User: The target is a plasmid pRiA4b ORF-3 family protein from Leuconostoc.

Target (residues unprefixed): MAEHTIYEIEAQLNDFKPTIRRRFIINGERSLAYLGYTLMAMFEMSGSHLFEFNDTVTILKDYSKKITFAIPTPNDSGPLASEIYNVFTNKIKTSLRDKDDTLNFVYDYGDAWEISLTVVNVEKKDISLQKIPFVSNGDGFGIIENIGGTHGLEDYAQAMKAGKGEAFDMYHNWLGDNLPDMDHFDLDELNSYLKNEVGFLKQQYENANWA

Starting antibody Fv (heavy H:, light L:, each numbered sequentially): VH: QVQLVQSGAEVKKPGASVKVSCKASGYTFDWKHISWVRQAPGQGLEWMGVISNVDYAVYAQKLQGRVTMTTDTSTSTAYMELRSLRSDDTAVYYCARFYGGALDVWGQGTTVTVSS VL: DIQMTQSPSSLSASVGDRVTITCRASEDVGNLLSWYQQKPGKAPKLLIYAADKLQTGVPSRFSGSGSGTDFTLTISSLQPEDFATYYCQQVDYTITFGQGTKLEIK

Predicted complex (target, then binder):
């Protein structure tokens, strides 16, 4: 085993309560795309949509620039094209390097699931790279695909609390008998499949034709 | 520990350009910001500009239009190009990591001599 | 641009002396001021950041104070290796150095 620089990151789904969050460990030499796959695995995202990261780079007082790391598409040509960077070739440490650094992740441009990332700690550690990423703690289930963003997820949560009624019946008819419990979080369960799911998502995105 | 290693000395004629490189040598972290500072013989330190690791730069007003700073994040290298050289551009050119409002790690310096 | 004025421009002192160098900013820079030491033929070395924070590896005889527009670098007991030129530096919407203070042996 060798010494590696390990990032401890807090991830929180925006605009939803009670808070859905993950505290996790990852290698900063990985691509931002790899961070995206890790977030998707931790937040119940199937990998069926485009994603991006948004950063604000401040260099001096009053000198800031908003930049985006995204999946390259053939028709990136708008007035902001020079501020769009390839998510596959840029590393996590480009944006998340020091304690308190932040980054925003957006999954599914229609439902606009947003996750806020904050670096909690950075340290050098003698650790096997086969054991990272892993989750140290968290709360809540994650998202439900195609439910209409956090507004739809709130409607779902209310319907499940009621346990009956028109909204409950609609979700039951749509999602079947295994309705997600929005409070479900099992640390050992998540860590048991995390690396395999990241690997699957990596193959799915990196072998896809996004044209 | 992070070290900054600069390219070698240059001798140039008036009207030419010079491009100085600055490479971080450390195995786990890149810099986020590099500042360039020059020092003419017997003179004080003069700030030239600062660049982020995503090619966002702010230049000293005196040099605006003559200087371009770029980065290559794959090699952890920053570049400074000064164009339309004049004899009063003769100086030692330093790169330094800009962190927490200070220049905490400096390169060894690159001497640029502009003479006819 | 924010101008930084150092006083004195040069100073002669003996080993063991207490030395004080001042730096005045033309605008309020909060605590975002740094001090550097430079010896002939060498790159500058950071001594003090954020007005009063000692950089790792710098001897404790160096200290900084001040905020806003008026800043001081103090060497409590001058050593032979301290003869050098000292610069202050501010950061705000630009980065500016003072003109330098040359400290010579008496």
């Amino acid at each position: 085993m060798a010494e590696h620089t390990i990032y401890e990151i807090e991830a929180q789904l925006n605009d939803f309560k009670p808070t859905i969050r993950r505290r996790f460990i990852i290698n900063g030499e990985r691509s931002l795309a790899y961070l995206g796959y890790t977030l998707m695995a931790m937040f119940e995202m199937s990998g069926s949509h485009l994603f991006e990261f948004n950063d604000t780079v401040t260099i001096l007082k009053d000198y800031s620039k908003k930049i985006t790391f995204a999946i390259p598409t053939p028709n990136d040509s708008g007035p902001l094209a020079s501020e769009i960077y390839n998510v596959f070739t840029n590393k996590i440490k480009t944006s998340l390097r020091d304690k308190d650094d932040t980054l925003n992740f957006v999954y599914d441009y229609g439902d606009a699931w947003e996750i806020s990332l904050t670096v909690v700690n950075v340290e050098k550690k003698d650790i096997s790279l086969q054991k990272i990423p892993f989750v140290s703690n968290g709360d809540g289930f994650g998202i439900i695909e195609n439910i209409g963003g956090t507004h739809g997820l709130e409607d779902y949560a209310q319907a499940m609390k009621a346990g009956k009624g028109e909204a409950f019946d609609m979700y039951h008819n749509w999602l079947g008998d295994n309705l997600p419990d929005m409070d479900h979080f099992d640390l050992d369960e998540l860590n048991s499949y995390l690396k395999n799911e990241v690997g699957f998502l990596k193959q799915q995105y990196e072998n896809a034709n996004w044209a | 520990q992070v070290q900054l290693v600069q390219s070698g000395a240059e001798v140039k004629k008036p009207g030419a350009s010079v491009k100085v490189s600055c490479k971080a040598s450390g195995y786990t972290f890149d810099w986020k910001h590099i500042s360039w500072v020059r020092q003419a013989p017997g003179q004080g330190l003069e700030w030239m500009g600062v660049i982020s690791n995503v090619d966002y730069a702010v230049y000293a007003q005196k040099l605006q239009g003559r200087v371009t700073m770029t980065t290559d994040t794959s090699t952890s290298t920053a570049y400074m190009e000064l164009r339309s050289l004049r004899s009063d551009d003769t100086a030692v050119y330093y790169c330094a990591r800009f962190y927490g409002g200070a220049l905490d790690v400096w390169g060894q310096g690159t001497t640029v001599t502009v003479s006819s | 641009d924010i101008q930084m004025t150092q006083s004195p421009s040069s100073l002669s002192a003996s080993v063991g002396d207490r030395v004080t160098i001042t730096c005045r900013a033309s605008e309020d820079v909060g605590n975002l001021l740094s001090w550097y030491q430079q010896k002939p033929g060498k790159a500058p070395k950071l001594l003090i950041y954020a007005a009063d924070k000692l950089q790792t590896g710098v001897p404790s005889r160096f200290s900084g104070s001040g905020s806003g527009t008026d800043f001081t670098l103090t060497i409590s007991s001058l050593q032979p290796e301290d003869f050098a030129t000292y610069y202050c530096q501010q950061v705000d919407y630009t980065i500016t150095f003072g003109q330098g203070t040359k400290l010579e042996i008496k």

Expert: All structures and binding effects here are predictions, not measurements, and may be mistaken.

User: What happens with H:Asp30Lys + H:Val50Arg + L:Asp92Glu?

Expert: The modelled interface deteriorates sharply, leaving no reliable pose. H:Asp30 in CDR-H1 and L:Asp92 in CDR-L3 had paired with Lys93 and Lys61, while H:Val50 in CDR-H2 rested on Ile59 and Leu60. Reversing one charge and putting another against hydrophobic residues are both plausible causes.

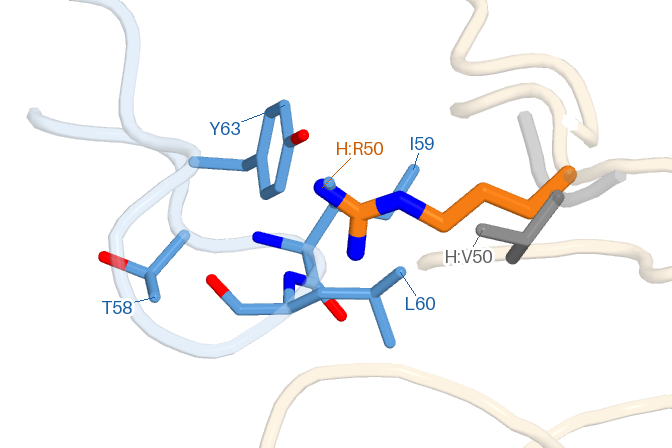
H:Val50Arg overlaid on the earlier pose near Ile59 and Leu60, with old side chain gray, new orange and target blue. These views use one predicted model apiece and draw its polar contacts as dashes; the text goes by what most predictions agree on, which may be fewer bonds.

User: And H:Ser52Leu + H:Phe98Val + L:Tyr93Val?

Expert: This is far inferior by the score, and the antibody docks differently. H:Leu52 reaches Ile59, Leu60 and Tyr63, where serine made little contact, and H:98 in CDR-H3 moves from Leu60 to Ile59. L:93 stays peripheral. The bulkier leucine may force the shift.

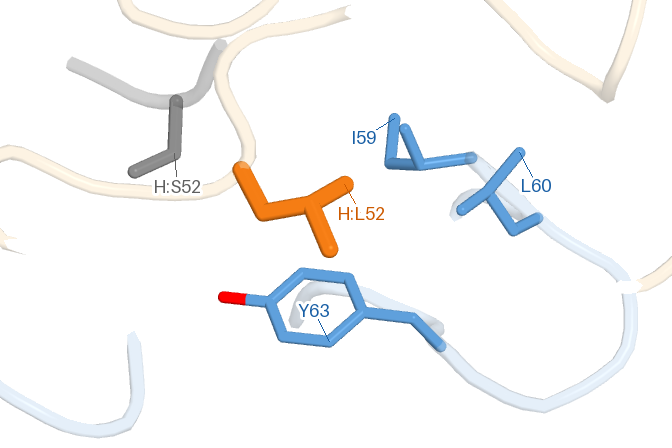
H:Ser52Leu near Ile59, Leu60 and Tyr63, with the old binder overlaid on the new pose.

User: What about H:His33Phe?

Expert: It is predicted to bind better and becomes the best design so far. Histidine in CDR-H1 lay against Ile59, whereas phenylalanine also covers Val57. A nonpolar ring probably suits this hydrophobic strand, outweighing the lost L:Asp92 salt bridge to Lys61.

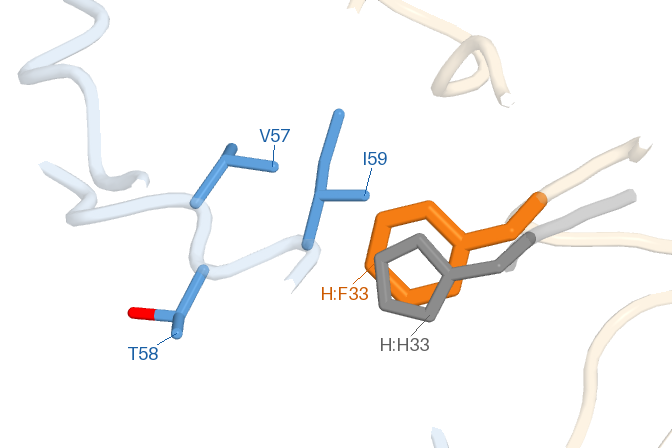
H:His33Phe beside Val57, Thr58 and Ile59.

User: What does H:Phe29Val do?

Expert: The score is essentially level, so the mutation is not kept. Neither side chain at this CDR-H1 position touches the target consistently, though H:Asp30 gains a backbone hydrogen bond to Arg97.

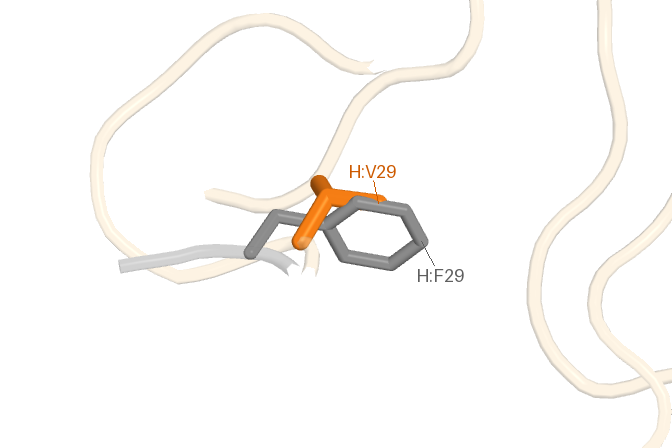
H:Phe29Val, with no target residue close enough to draw.

User: How does H:Tyr27Trp + H:Asn53Ile + H:Val54Tyr fare?

Expert: Predicted binding is much worse. In CDR-H2, H:Tyr54 keeps valine's contacts with Ile67, Phe69 and Tyr85 and adds hydrogen bonds to Asp55, Thr94 and Ser95. However, H:Ile53 loses asparagine's bond to the Thr94 backbone, and H:Asp30 loses its Lys93 salt bridge. H:27 stays clear of the target. Those polar losses may outweigh the gains.

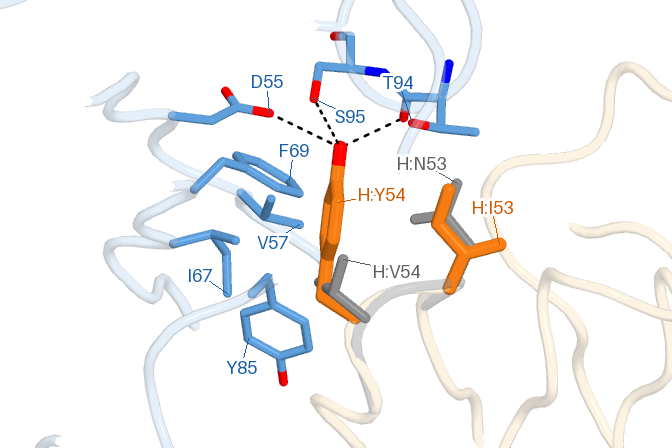
H:Val54Tyr and H:Asn53Ile near Asp55, Phe69, Thr94 and Ser95.

User: Next is H:Phe29Val + H:Trp31Pro + H:Val54Tyr.

Expert: The modelled interface improves, and all three carry forward. H:Tyr54 again hydrogen-bonds to Asp55 and Ser95 while lying against Val57, Ile67 and Phe69, a mixed surface suited to a ring with a hydroxyl. H:Val29 now touches Arg97, and the H:Pro31 backbone bonds to that residue, which tryptophan only grazed. H:Asp30 loses its salt bridges. No single mutation can take the credit.

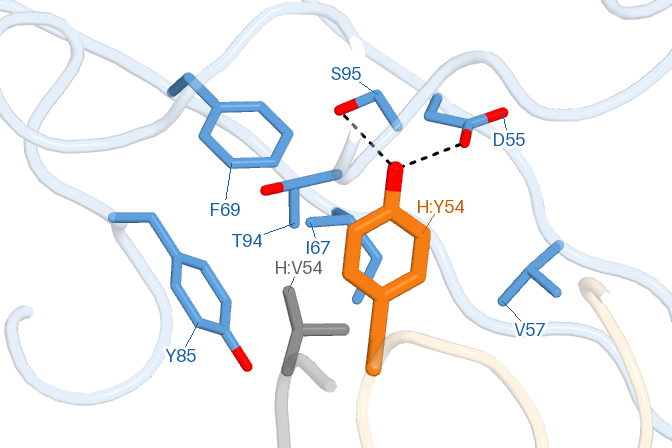
H:Val54Tyr among Asp55, Val57, Ile67, Phe69 and Ser95.

User: What comes of H:Phe33His + H:Ser52Tyr + L:Asp92Trp?

Expert: It is greatly inferior by the score, with no dependable placement. It undoes the favorable phenylalanine on Val57 and Ile59 and puts large rings where small residues met Ile59 and Lys61. Crowding is a possible explanation.

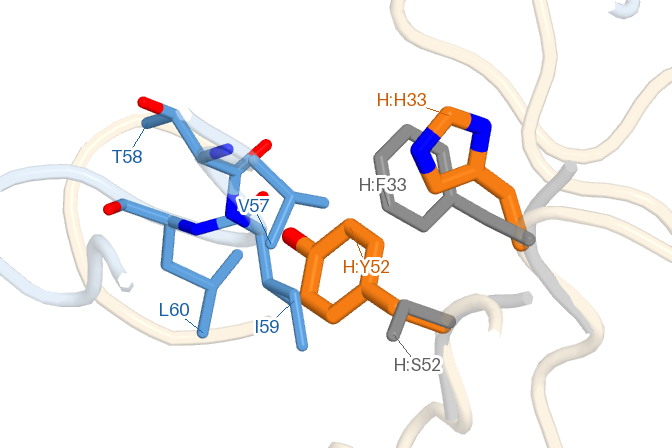
H:Ser52Tyr and H:Phe33His overlaid on the earlier pose near Val57 and Ile59.

User: And H:Thr28Val + H:Tyr54His + H:Val58Pro?

Expert: The antibody shifts position and is predicted to bind far worse. H:28 leaves the strand from Val122 to Lys124, H:His54 abandons the site around Asp55 and Phe69, and H:Pro58 keeps only Leu60, dropping Ile59 and Tyr63. Several anchors apparently go together.

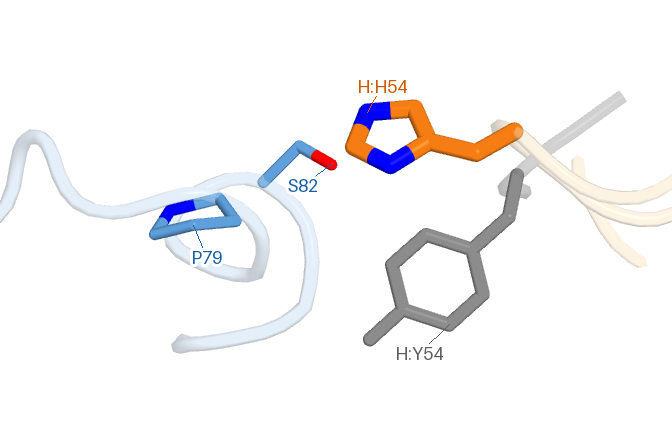
H:Tyr54His near Pro79 and Ser82, with the old binder overlaid on the new pose.

User: What about H:Val29Phe alone?

Expert: The modelled interface deteriorates greatly. Phenylalanine adds Asp98 and Val122 to valine's Arg97 contact, but H:Thr28 loses Val122. Swapping these residues was neutral when the position lay clear of the target. Now that it touches, the ring may be too bulky despite its extra contacts.

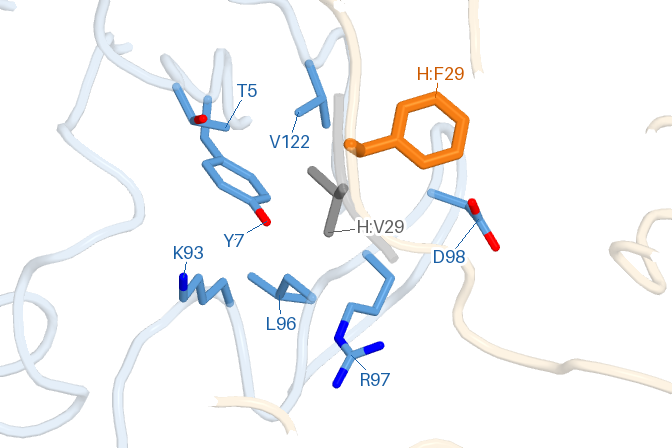
H:Val29Phe near Arg97, Asp98 and Val122.

User: How about H:Thr28Asn + H:Phe33Leu + H:Phe98Ile?

Expert: By the score, this is far inferior. H:Asn28 only brushes the strand that threonine lay along, H:Leu33 keeps Ile59 but loses Val57, and H:Ile98 lets go of Leu60. New salt bridges to Asp55 and Asp98 apparently cannot replace that packing.

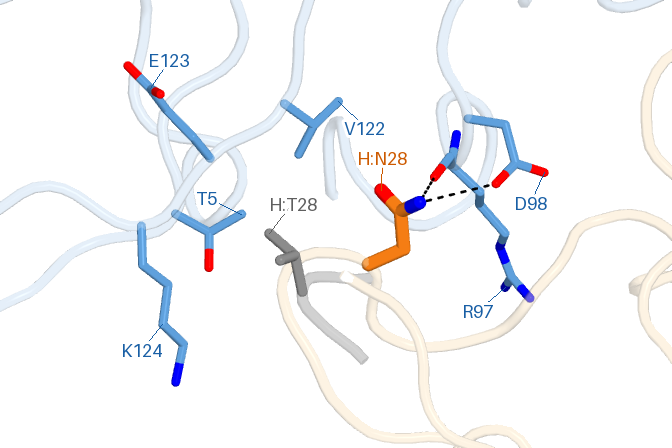
H:Thr28Asn near Val122, Glu123 and Lys124.

User: What happens with H:Val50Ala + H:Tyr54Asp + H:Val58His?

Expert: It is predicted to bind much worse, and no credible pose emerges. Both valines had covered Ile59, and their replacements are smaller or more polar. H:Asp54 also puts a negative charge where tyrosine bonded to Asp55, which probably causes repulsion.

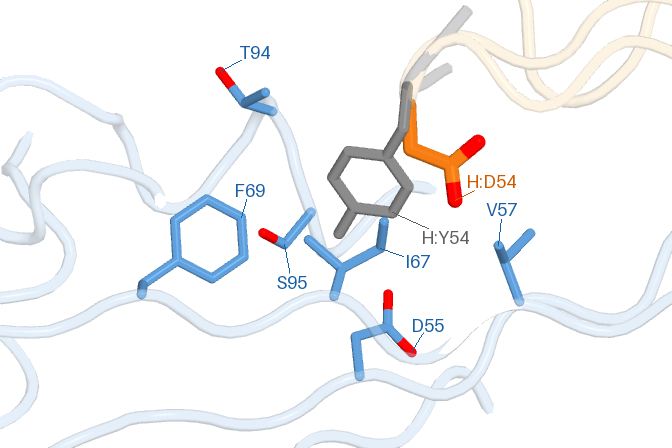
H:Tyr54Asp overlaid on the earlier pose near Asp55, Ile67 and Phe69.

User: And H:Tyr27Trp by itself?

Expert: The modelled interface is about as good as before, and the mutation is dropped. Neither ring makes lasting target contact, though H:Thr28 slips off Val122. This suggests tryptophan was not the main problem in its earlier combination.

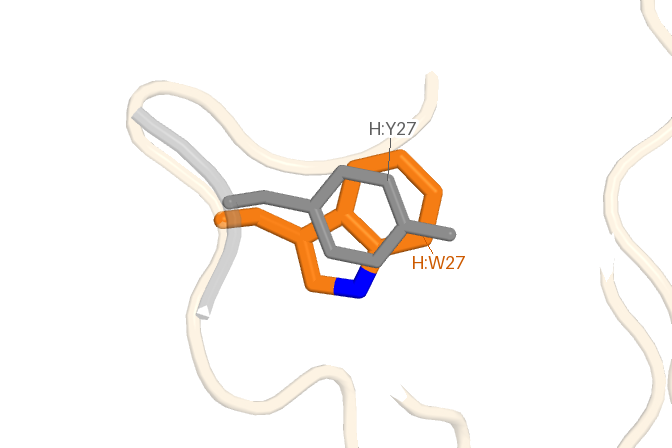
H:Tyr27Trp, with no target residue near enough to show.

User: What does H:Asp30Gln do?

Expert: The variant is inferior by the score. Glutamine makes a backbone hydrogen bond to Arg97, which aspartate only skimmed, but H:Lys32 trades Asp101 for Asp55, and H:Ser52 and H:Tyr54 lose some packing. A negative charge may suit the neighborhood of Lys93 and Arg97 even without a stable salt bridge.

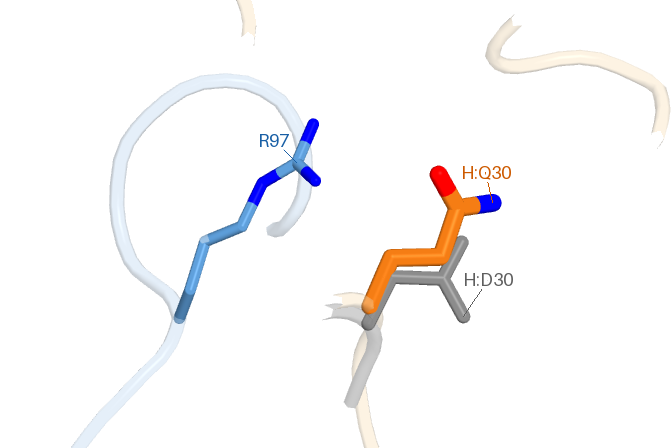
H:Asp30Gln beside Arg97.

User: How does H:Val29Pro + H:Asn53Tyr + L:Asp92Thr fare?

Expert: Predicted binding is better, making this the best design so far. H:Pro29 extends beyond Arg97 to Tyr7, Lys93 and Val122. H:Tyr53 trades asparagine's Thr94 backbone bond for one to Asp55, taking that over from H:Tyr54, and lies against Val57, Ile67 and Phe69. L:Thr92 preserves the backbone bond to Lys61. Closer fit in both heavy-chain loops may explain the gain, though no mutation is isolated.

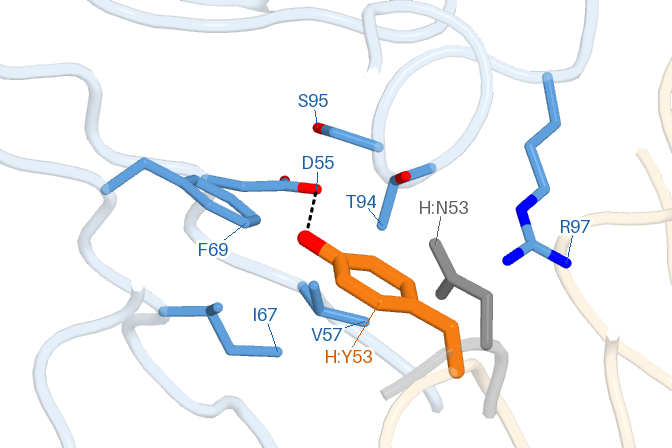
H:Asn53Tyr among Asp55, Val57, Ile67, Phe69 and Arg97.

User: What about H:Ala57Gln?

Expert: The modelled interface deteriorates. Both residues at this CDR-H2 position merely graze Ile59. Elsewhere, H:Phe98 gains Leu60, but CDR-H1 loses hydrogen bonds to Thr5 and Asp98 and its Thr58 contact. The local contacts do not explain those losses.

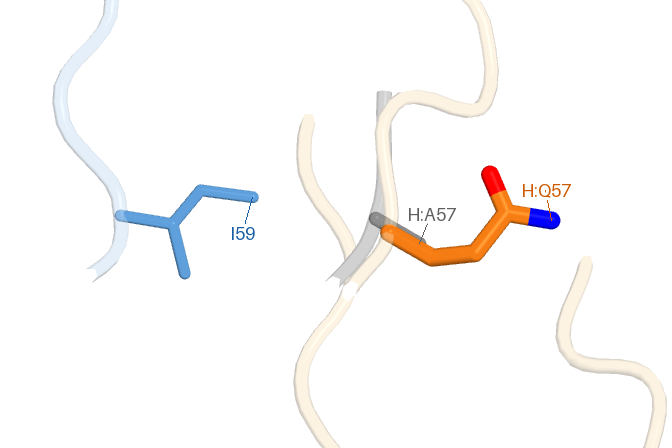
H:Ala57Gln beside Ile59.

User: And H:Pro31Tyr + H:Phe98Ile + L:Tyr93Gly?

Expert: This is predicted to bind far worse, with no trustworthy pose. H:Pro31 had bonded to Arg97 through its backbone, while both aromatics sat loosely near Leu60. Removing proline and introducing glycine could loosen the loops, but the cause is uncertain.

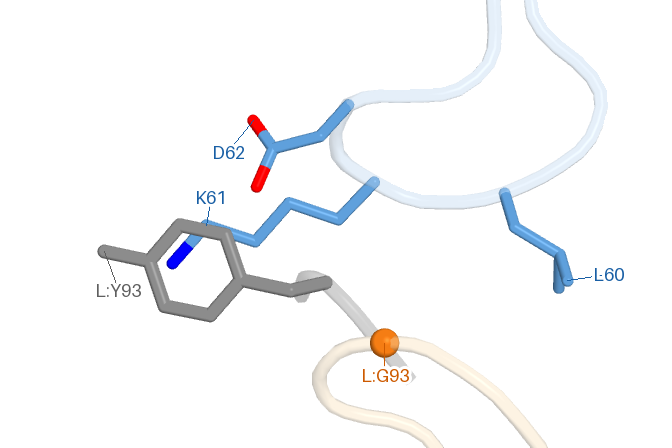
L:Tyr93Gly overlaid on the earlier pose near Leu60, Lys61 and Asp62.

User: What does H:Pro31Ile do?

Expert: It is far inferior by the score. The backbone bond to Arg97 survives, but H:Pro29 loses Tyr7, Lys93 and Arg97, and scattered gains elsewhere do not compensate. Proline at H:31 probably holds the loop in a shape that seats its neighbor.

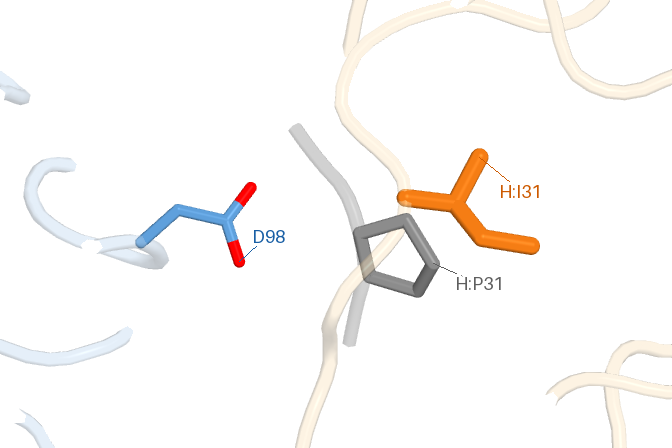
H:Pro31Ile near Asp98.

User: Which design is best overall, and what does this target want?

Expert: The best carries H:Phe29Pro + H:Trp31Pro + H:His33Phe + H:Asn53Tyr + H:Val54Tyr + L:Asp92Thr. It is predicted to bind far better than the start, with a confidently modelled interface.

Its sequence: VH: QVQLVQSGAEVKKPGASVKVSCKASGYTPDPKFISWVRQAPGQGLEWMGVISYYDYAVYAQKLQGRVTMTTDTSTSTAYMELRSLRSDDTAVYYCARFYGGALDVWGQGTTVTVSS VL: DIQMTQSPSSLSASVGDRVTITCRASEDVGNLLSWYQQKPGKAPKLLIYAADKLQTGVPSRFSGSGSGTDFTLTISSLQPEDFATYYCQQVTYTITFGQGTKLEIK

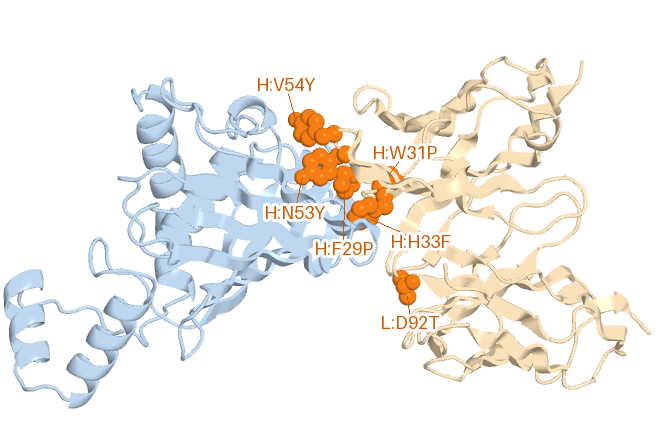
The final complex, with target pale blue, binder pale orange and changed side chains as orange spheres.

The predictions favor nonpolar cover over Val57, Ile59 and Leu60, supplied by H:Phe33, H:Val50, H:Val58, H:Trp47 and L:Ile95. They favor tyrosine where hydrophobic and polar groups meet: H:Tyr53 at Asp55 and Phe69, H:Tyr54 at Tyr85 and Asn90, and H:Tyr56 along Tyr63 to Lys65.

Near Arg97, they favor a compact, probably stiff CDR-H1, with H:Thr28, prolines at H:29 and H:31, and acidic H:Asp30. H:Lys32 and H:Arg97 supply positive partners for the target's Asp55 and Asp98. L:92 bonds to Lys61 through its backbone and appears not to need a charge.

Single mutations argue against bulk at H:29 once it meets the target, replacing H:Pro31, neutralizing H:Asp30 and lengthening H:Ala57. Combined mutations suggest, less firmly, avoiding large residues at H:52, charge at H:50 or H:54, and loss of the H:Phe98 ring.